# Redesigning a minibinder against an ArsR/SmtB family transcription factor

An arginine stands out at the edge of a largely hydrophobic, helical surface on the target, an ArsR/SmtB family transcription factor from Pseudomonadota. The starting design, a 64-residue minibinder, lays its first helix along this surface and reaches it with part of its second. All the structures and binding outcomes described here come from computation, and none has been measured.

Target sequence: MTEFLLMLSALSHETRLETFRLLVTEMPLGLPAGEIARRLGTVSTTMSTHLGILERARLIASRRTGRSIIYTASLGTMQELIVYLLKDCCKGDPTSCATVTAMLATATAPGEAETAPIQN

Starting binder: GSSEESEREAGRLLADLLGIYIEVLDREIRELKERGASDEELEIAYRKSRIVRSLLRAALRRAQ

This is the structural model for those sequences.
């Protein structure tokens, strides 16, 4: 519950939504903060704040590569948010939304199928 | 009041996310074609894309 409110808040800002879209486009490699800022025309300190908000919401992740920090989009988190929003928008017919949501979740289990090191 | 505006904002965000998701699906379909995926695999991906595009159209109507 609270996690989805954090995601909604993180994407309810034009620059943050465009940052997320850019990082989806740049999958799987991602981009460092400076390049994101340059591409979006955003001041570096402001971009760092936006990236922190997106990362706290788990919409993006960071990794250290040498002396750089590289940000990547988290498609699984995006899918969870889409599922949540679909359920919320289907107030009059929850059964229909559940069916479509299940189809999308099963068919679109993104990233996890390709990278999950399953211990079983 | 704010309930109507909240519904439009949610519809707008949903439309934006579905649009991004379609870009991901289109990339997946291209990769499947390049790998020579079976007709069954391609059919599943195309069906998912059609469903998501239908949802996008519905979300855009509500956002307007």
């Amino acid at each position: 519950m609270t996690e989805f409110l954090l995601m909604l808040s993180a994407l309810s800002h034009e620059t943050r939504l465009e940052t997320f879209r850019l990082l989806v486009t740049e999958m799987p490699l991602g981009l460092p903060a400076g390049e994101i800022a340059r591409r979006l025309g955003t001041v570096s300190t402001t971009m760092s704040t936006h990236l922190g908000i997106l990362e706290r919401a788990r919409l993006i992740a960071s990794r250290r590569t040498g002396r750089s920090i590289i940000y990547t989009a988290s498609l699984g988190t995006m899918q969870e948010l889409i599922v949540y929003l679909l359920k919320d928008c289907c107030k009059g017919d929850p059964t229909s939304c559940a069916t479509v949501t299940a189809m999308l979740a099963t068919a679109t289990a993104p990233g996890e199928a390709e990278t999950a090191p399953i211990q079983n | 009041g704010s309930s109507e505006e909240s519904e439009r904002e949610a519809g707008r965000l949903l439309a934006d996310l579905l649009g991004i998701y379609i870009e991901v699906l289109d990339r997946e379909i291209r990769e499947l074609k390049e790998r020579g995926a079976s007709d069954e695999e391609l059919e599943i991906a195309y069906r998912k894309s059609r469903i998501v595009r239908s949802l996008l159209r519905a979300a855009l109507r509500r956002a307007q």

Each mutant is compared with the parent sequence, meaning the best design so far, and its substitutions are carried forward only if it improves on that parent.

1. What does E23N do, given that the binder's Glu23, on the first helix, forms a salt bridge with the target's Arg21? The predicted effect is neutral, and the parent sequence stays. The shorter, uncharged Asn23 makes no lasting contact with the target, which suggests that this salt bridge contributes little, as is common for ion pairs exposed to water.

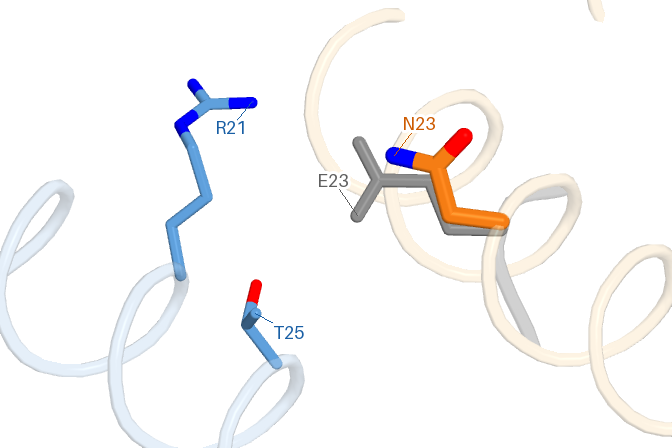
E23N with the target's Arg21 and Thr25; in the close-ups, the old side chain is gray, the new one orange and the target's residues blue. Dashes in these pictures mark polar contacts in a single prediction; the text counts only contacts that most of the models share.

2. The binder's Leu13 rests against the target's Leu8, Leu11 and Leu85, so how does L13M fare? The calculation is indifferent, and leucine is retained. Met13 still meets Leu11 and Leu85 but leaves Leu8. A flexible hydrophobic side chain of similar size seems to do much the same job here.

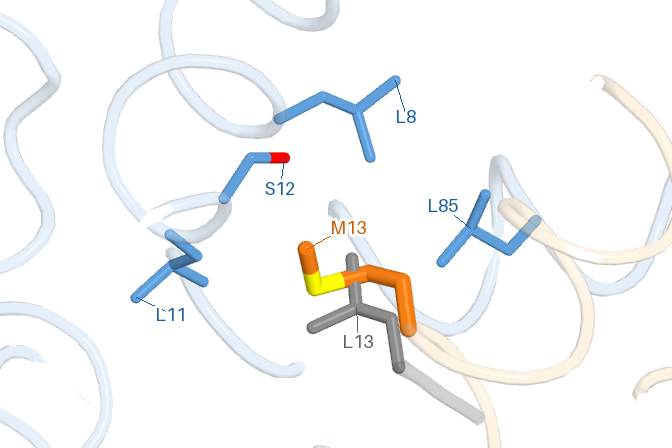
L13M beside the target's Leu8, Leu11, Ser12 and Leu85.

3. What happens when L18K and E23H come together, replacing the binder's contact with target Ile82 and its salt bridge to target Arg21, respectively? The mutant is strongly disfavored by the calculation and is dropped. It cannot be placed reliably on the target, so its contacts are unknown. A charged lysine facing Ile82 is the likelier cause, since mutant 1 gives up the salt bridge without penalty, but neither substitution is tested alone.

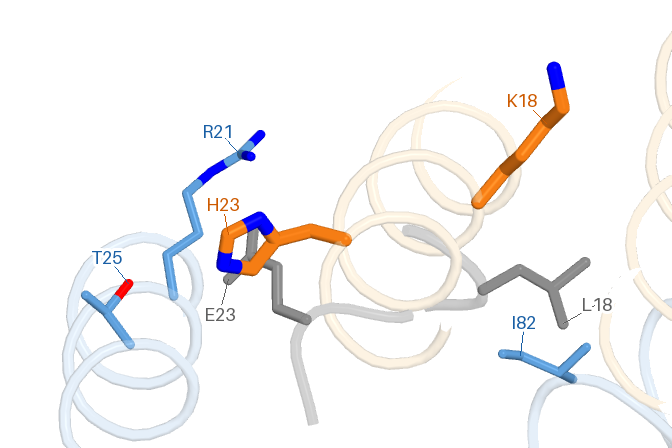
E23H and L18K with the target's Arg21, Thr25 and Ile82.

4. Midway along the first helix, the binder's Ile20 sits among the target's Phe20, Arg21, Val24 and Met78. What is the result of I20M? The predicted effect is positive, and this mutant becomes the parent sequence. Met20 keeps Phe20, Arg21 and Val24, though not Met78 in this model. Nearby, binder Asp16 leaves target Leu17 and takes over the salt bridge to Arg21 from binder Glu23, while binder Tyr21 gains contact with target Leu75. Unbranched methionine may let the helix settle more comfortably than the stiffer isoleucine does.

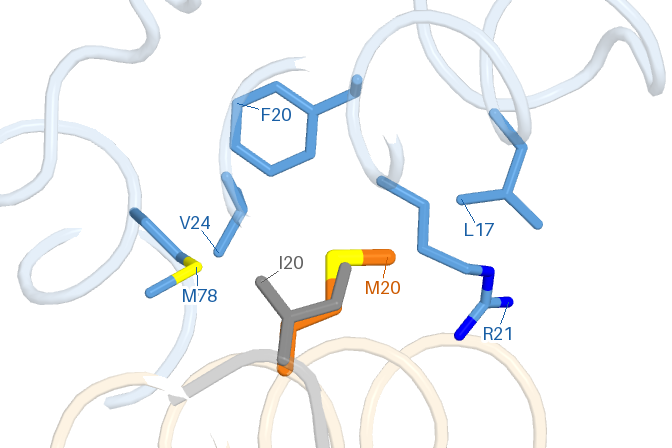
I20M among the target's Leu17, Phe20, Arg21, Val24 and Met78.

5. With binder Met20 now lying against the target's Phe20, Arg21 and Val24, what does M20W bring? It has a large negative predicted effect, so methionine stays. No dependable bound arrangement emerges. Tryptophan is hydrophobic too, but its broad, rigid ring system is probably more than this space can accommodate.

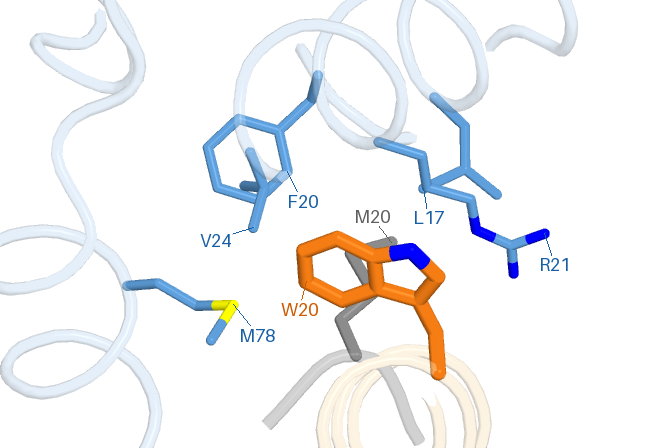
M20W with the target's Leu17, Phe20, Arg21, Val24 and Met78.

6. How does the design respond to D16I, which replaces the binder aspartate paired with the target's Arg21? The prediction hardly moves, and Asp16 remains. Ile16 leans on target Leu17 instead, so a hydrophobic contact may roughly make up for the lost ion pair.

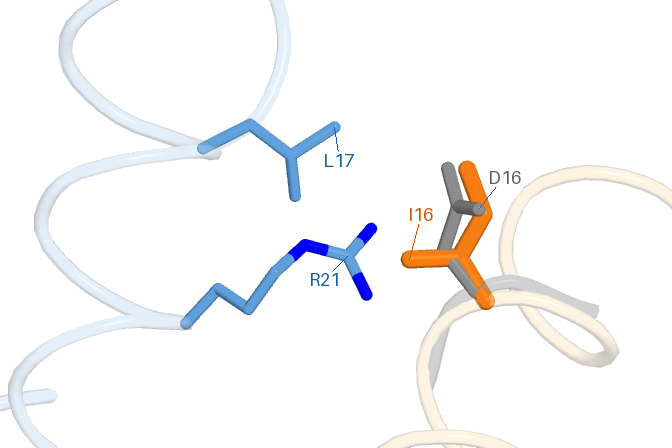
D16I beside the target's Leu17 and Arg21.

7. Binder Met20 touches the target's Phe20, Arg21 and Val24, whereas Lys48, on the binder's second helix, has no regular partner on the target. What follows from M20Q with K48T? The calculation strongly disfavors the pair, and neither is kept. The mutant's position on the target is uncertain. Glutamine resembles methionine in length but ends in a polar amide, which would be costly to bury here. That is a plausible explanation, although an effect of K48T cannot be excluded.

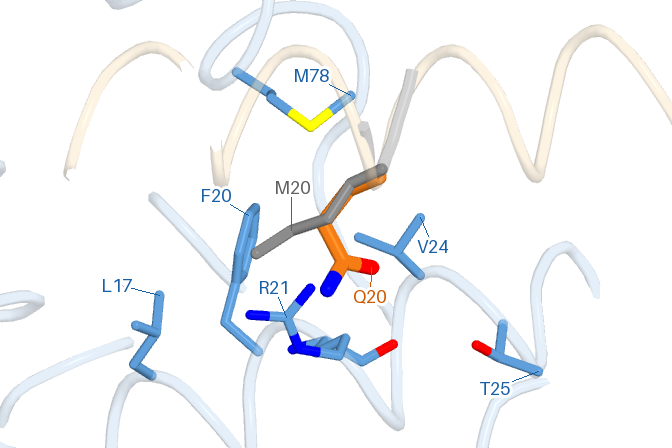
M20Q, laid onto the parent's pose, with the target's Leu17, Phe20, Arg21, Val24, Thr25 and Met78.

8. In the current parent, binder Arg27 hydrogen bonds to the backbone of target Thr25, and Ile51, on the second helix, makes no consistent contact. Where do R27N and I51M leave the design? It comes out about level in the calculation, and the parent sequence stands. Asn27 loses touch with the target, while Met51 reaches the target's Met103. The loss and gain may cancel, or both may simply be small.

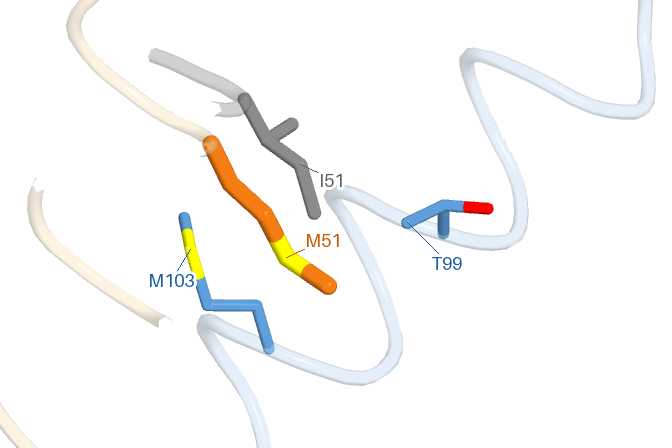
I51M near the target's Thr99 and Met103.

9. What comes of L14K with D16L, where binder Leu14 nestles against the target's Ile82, Leu85 and Leu86 and binder Asp16 pairs with target Arg21? The predicted effect is strongly negative, and both substitutions are discarded. The model finds no trustworthy way to seat this mutant. Because position 16 accepts a hydrophobic residue in mutant 6, suspicion falls mainly on the lysine, whose charge would sit among nonpolar side chains, though this pair does not isolate it.

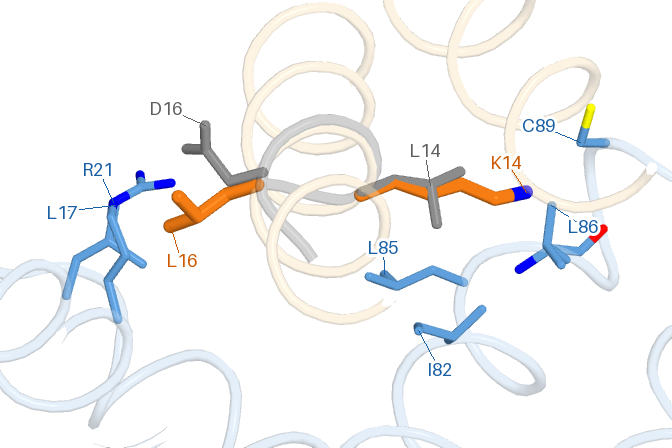
L14K and D16L, laid onto the parent's pose, with the target's Leu17, Arg21, Ile82, Leu85, Leu86 and Cys89.

10. Early in the first helix, the binder's Ala10 has no stable contact with the target. What does A10H do? The calculation favors it, and His10 joins the parent sequence. Its ring lies against the target's Leu85. The larger side chain appears to span a gap that alanine cannot, extending the interface along the helix.

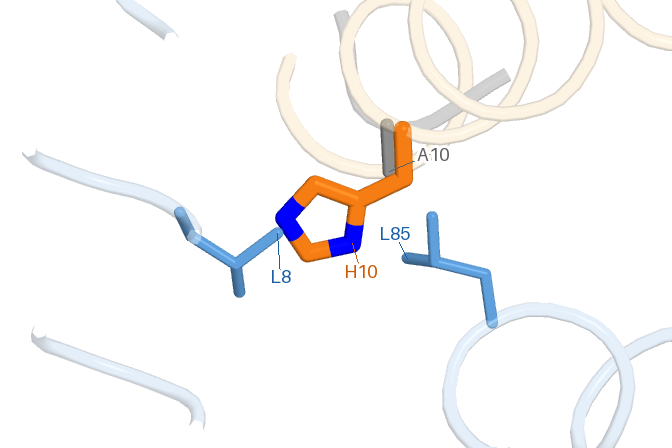
A10H with the target's Leu8 and Leu85.

11. Binder Gly11 has no lasting partner, while binder Tyr21 touches the target's Leu75, Met78, Gln79, Ile82 and Leu104 and hydrogen bonds to Gln79. How do G11F and Y21Q fare together? Their predicted effect is positive, and both are carried forward. Phe11 meets target Cys89, and Gln21 keeps only the Met78 contact and the hydrogen bond to Gln79. Phenylalanine may add buried surface and steady the helix relative to glycine, while glutamine preserves tyrosine's polar link. Since they arrive together, neither can be given the credit.

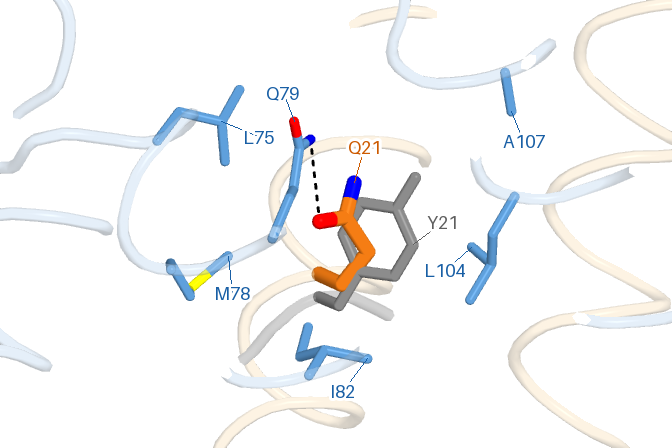
Y21Q with the target's Leu75, Met78, Gln79, Ile82, Leu104 and Ala107.

12. What about L14F, at the binder leucine that meets the target's Ile82, Leu85 and Leu86? This mutant is disfavored by the calculation, so Leu14 stays. Phe14 keeps those neighbors and adds target Cys89, but the binder moves. Its Leu13 loses target Leu85, its Leu55 loses target Val100, and its Gln21 gains target Ile82 while losing the hydrogen bond to Gln79. The bulkier ring seems to win local contact at the expense of fit elsewhere.

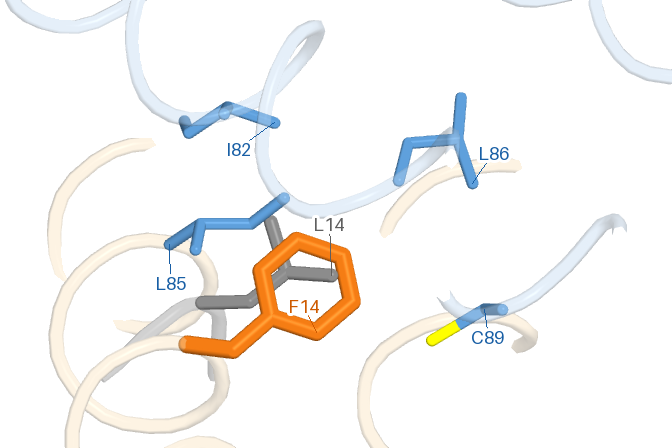
L14F among the target's Ile82, Leu85, Leu86 and Cys89.

13. In the present parent, Ile51 on the binder's second helix contacts the target's Met103. What is the effect of I51H? The calculation disfavors it heavily, and isoleucine is retained. No reliable complex is predicted. Methionine is tolerated here in mutant 8, alongside R27N, so the difficulty may be histidine's polarity or rigid ring in a nonpolar setting.

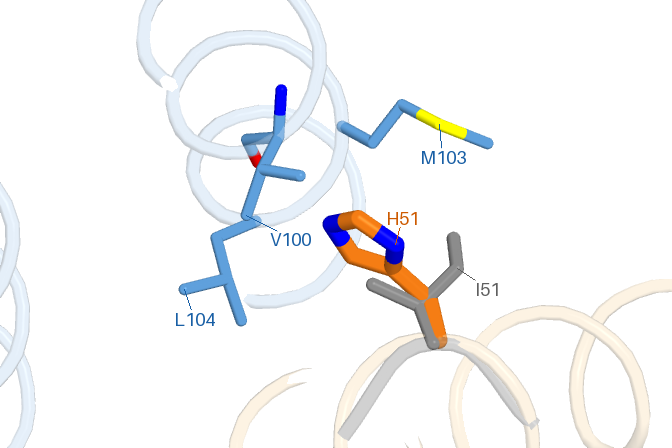
I51H, laid onto the parent's pose, with the target's Val100, Met103 and Leu104.

14. How does D16R turn out, given the salt bridge from binder Asp16 to target Arg21? The predicted effect is large and negative, and the parent sequence is unchanged. Arg16 lies against target Leu17, and the binder shifts position. Isoleucine also trades the bridge for Leu17 in mutant 6, without penalty, so losing the bridge is unlikely to be the whole story. Repulsion from the target's Arg21 is a more plausible cause.

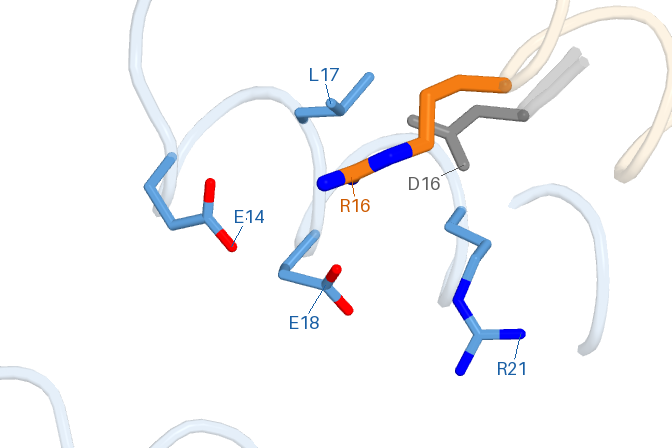
D16R with the target's Glu14, Leu17, Glu18 and Arg21.

15. Binder Glu23 now rests on the target's Thr25 and hydrogen bonds to it. What does E23Q change? The calculation shows no real preference, and glutamate stays. Gln23 keeps the hydrogen bond, though not the packing. As with asparagine in mutant 1, the negative charge appears dispensable.

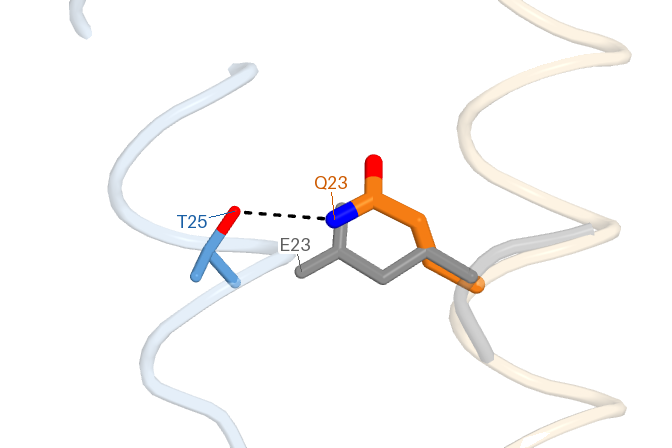
E23Q beside the target's Thr25.

16. What results from E40A, at a glutamate near the start of the binder's second helix that has no persistent contact with the target? The predicted effect is negligible, and the substitution is not adopted. Ala40 makes no regular contact either. Both residues suit a helix, which probably leaves little to distinguish them.

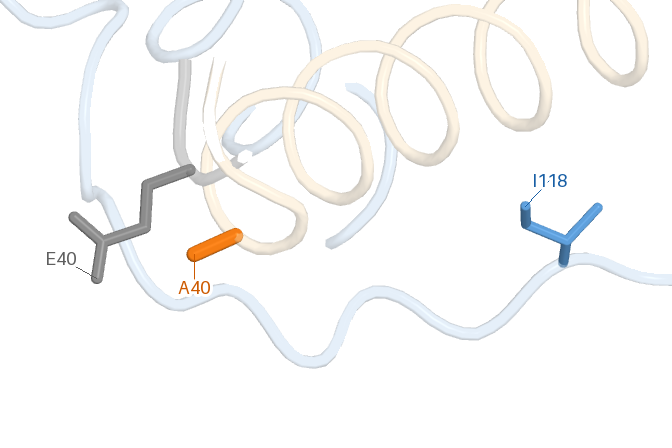
E40A with the target's Ile118.

17. Leu25, on the binder's first helix, has no settled partner on the target, so what does L25F do? The mutant is neither favored nor disfavored, and leucine remains. Phe25 only grazes the target's Ala107, presumably burying too little surface to matter.

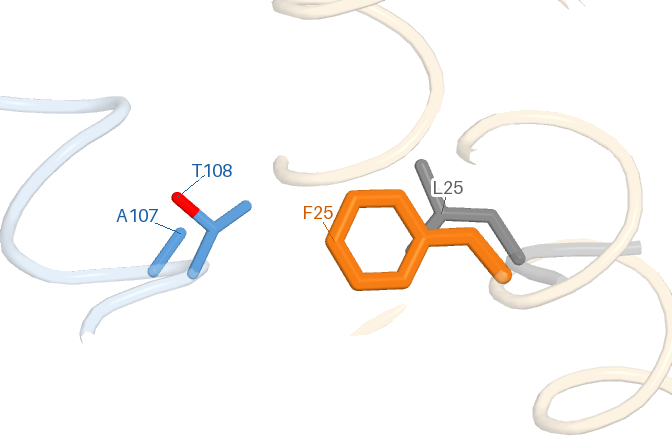
L25F near the target's Ala107 and Thr108.

18. Binder Ser2 lies in the opening loop without a regular target contact, and binder Glu23 touches and hydrogen bonds to target Thr25. How does S2L with E23Q compare? The predicted effect is about nil, and neither is taken up. Leu2 finds no partner, while Gln23 keeps the hydrogen bond as in mutant 15. A hydrophobic side chain seems to offer little where it has no target surface to cover.

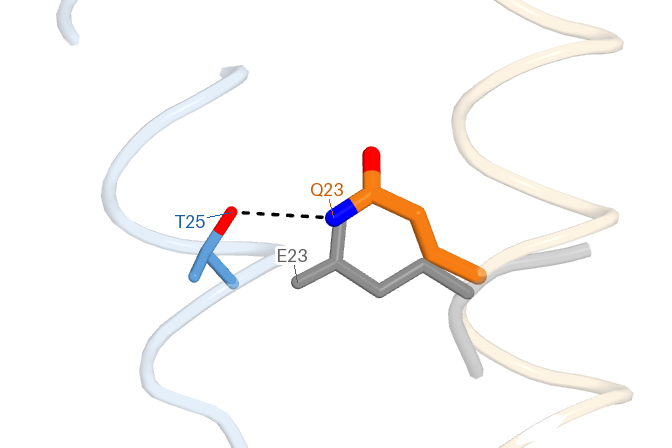
E23Q with the target's Thr25.

The best design overall is mutant 11, which carries A10H, G11F, I20M and Y21Q. The calculation favors it by a wide margin over the starting binder and predicts its interface with confidence.

Final binder: GSSEESEREHFRLLADLLGMQIEVLDREIRELKERGASDEELEIAYRKSRIVRSLLRAALRRAQ

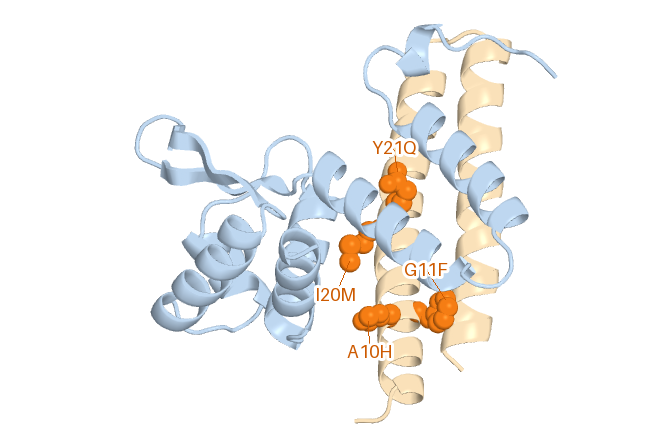
The whole final complex, with the target pale blue, the binder pale orange and the side chains that differ from the start as orange spheres.

Against this target, the predictions favor a hydrophobic stripe along the binder's first helix. The binder's Leu13, Leu14, Leu17 and Leu18 together cover the target's Leu11, Met78, Leu81, Ile82, Leu85 and Leu86. Leucine is preferred to phenylalanine at position 14, while position 13 also accepts methionine. At position 20, methionine is the best residue tried, and in the final model it meets the target's Phe20, Arg21, Val24 and Met78. The second helix adds nonpolar support, with Ile51 on target Met103 and Leu55 on target Leu86 and Val100. The roles of binder Leu17 and Leu55 rest on modelled contacts alone, since neither is varied.

Around this core, the predictions favor a histidine at binder position 10 that reaches target Leu85, and the combination of binder Phe11 on target Cys89 with binder Gln21 bonded to target Gln79. Position 16 can hold aspartate for the target's Arg21 or isoleucine for its Leu17. Binder positions 2, 25, 27 and 40 look permissive in the mutants tried, as does position 23 for asparagine or glutamine.

The predictions argue against large aromatic rings at binder positions 14 and 20, histidine at 51, and arginine at 16, next to the target's own Arg21. With less certainty, because the evidence comes from paired substitutions, they also argue against lysine at 14 or 18 and a polar amide at 20.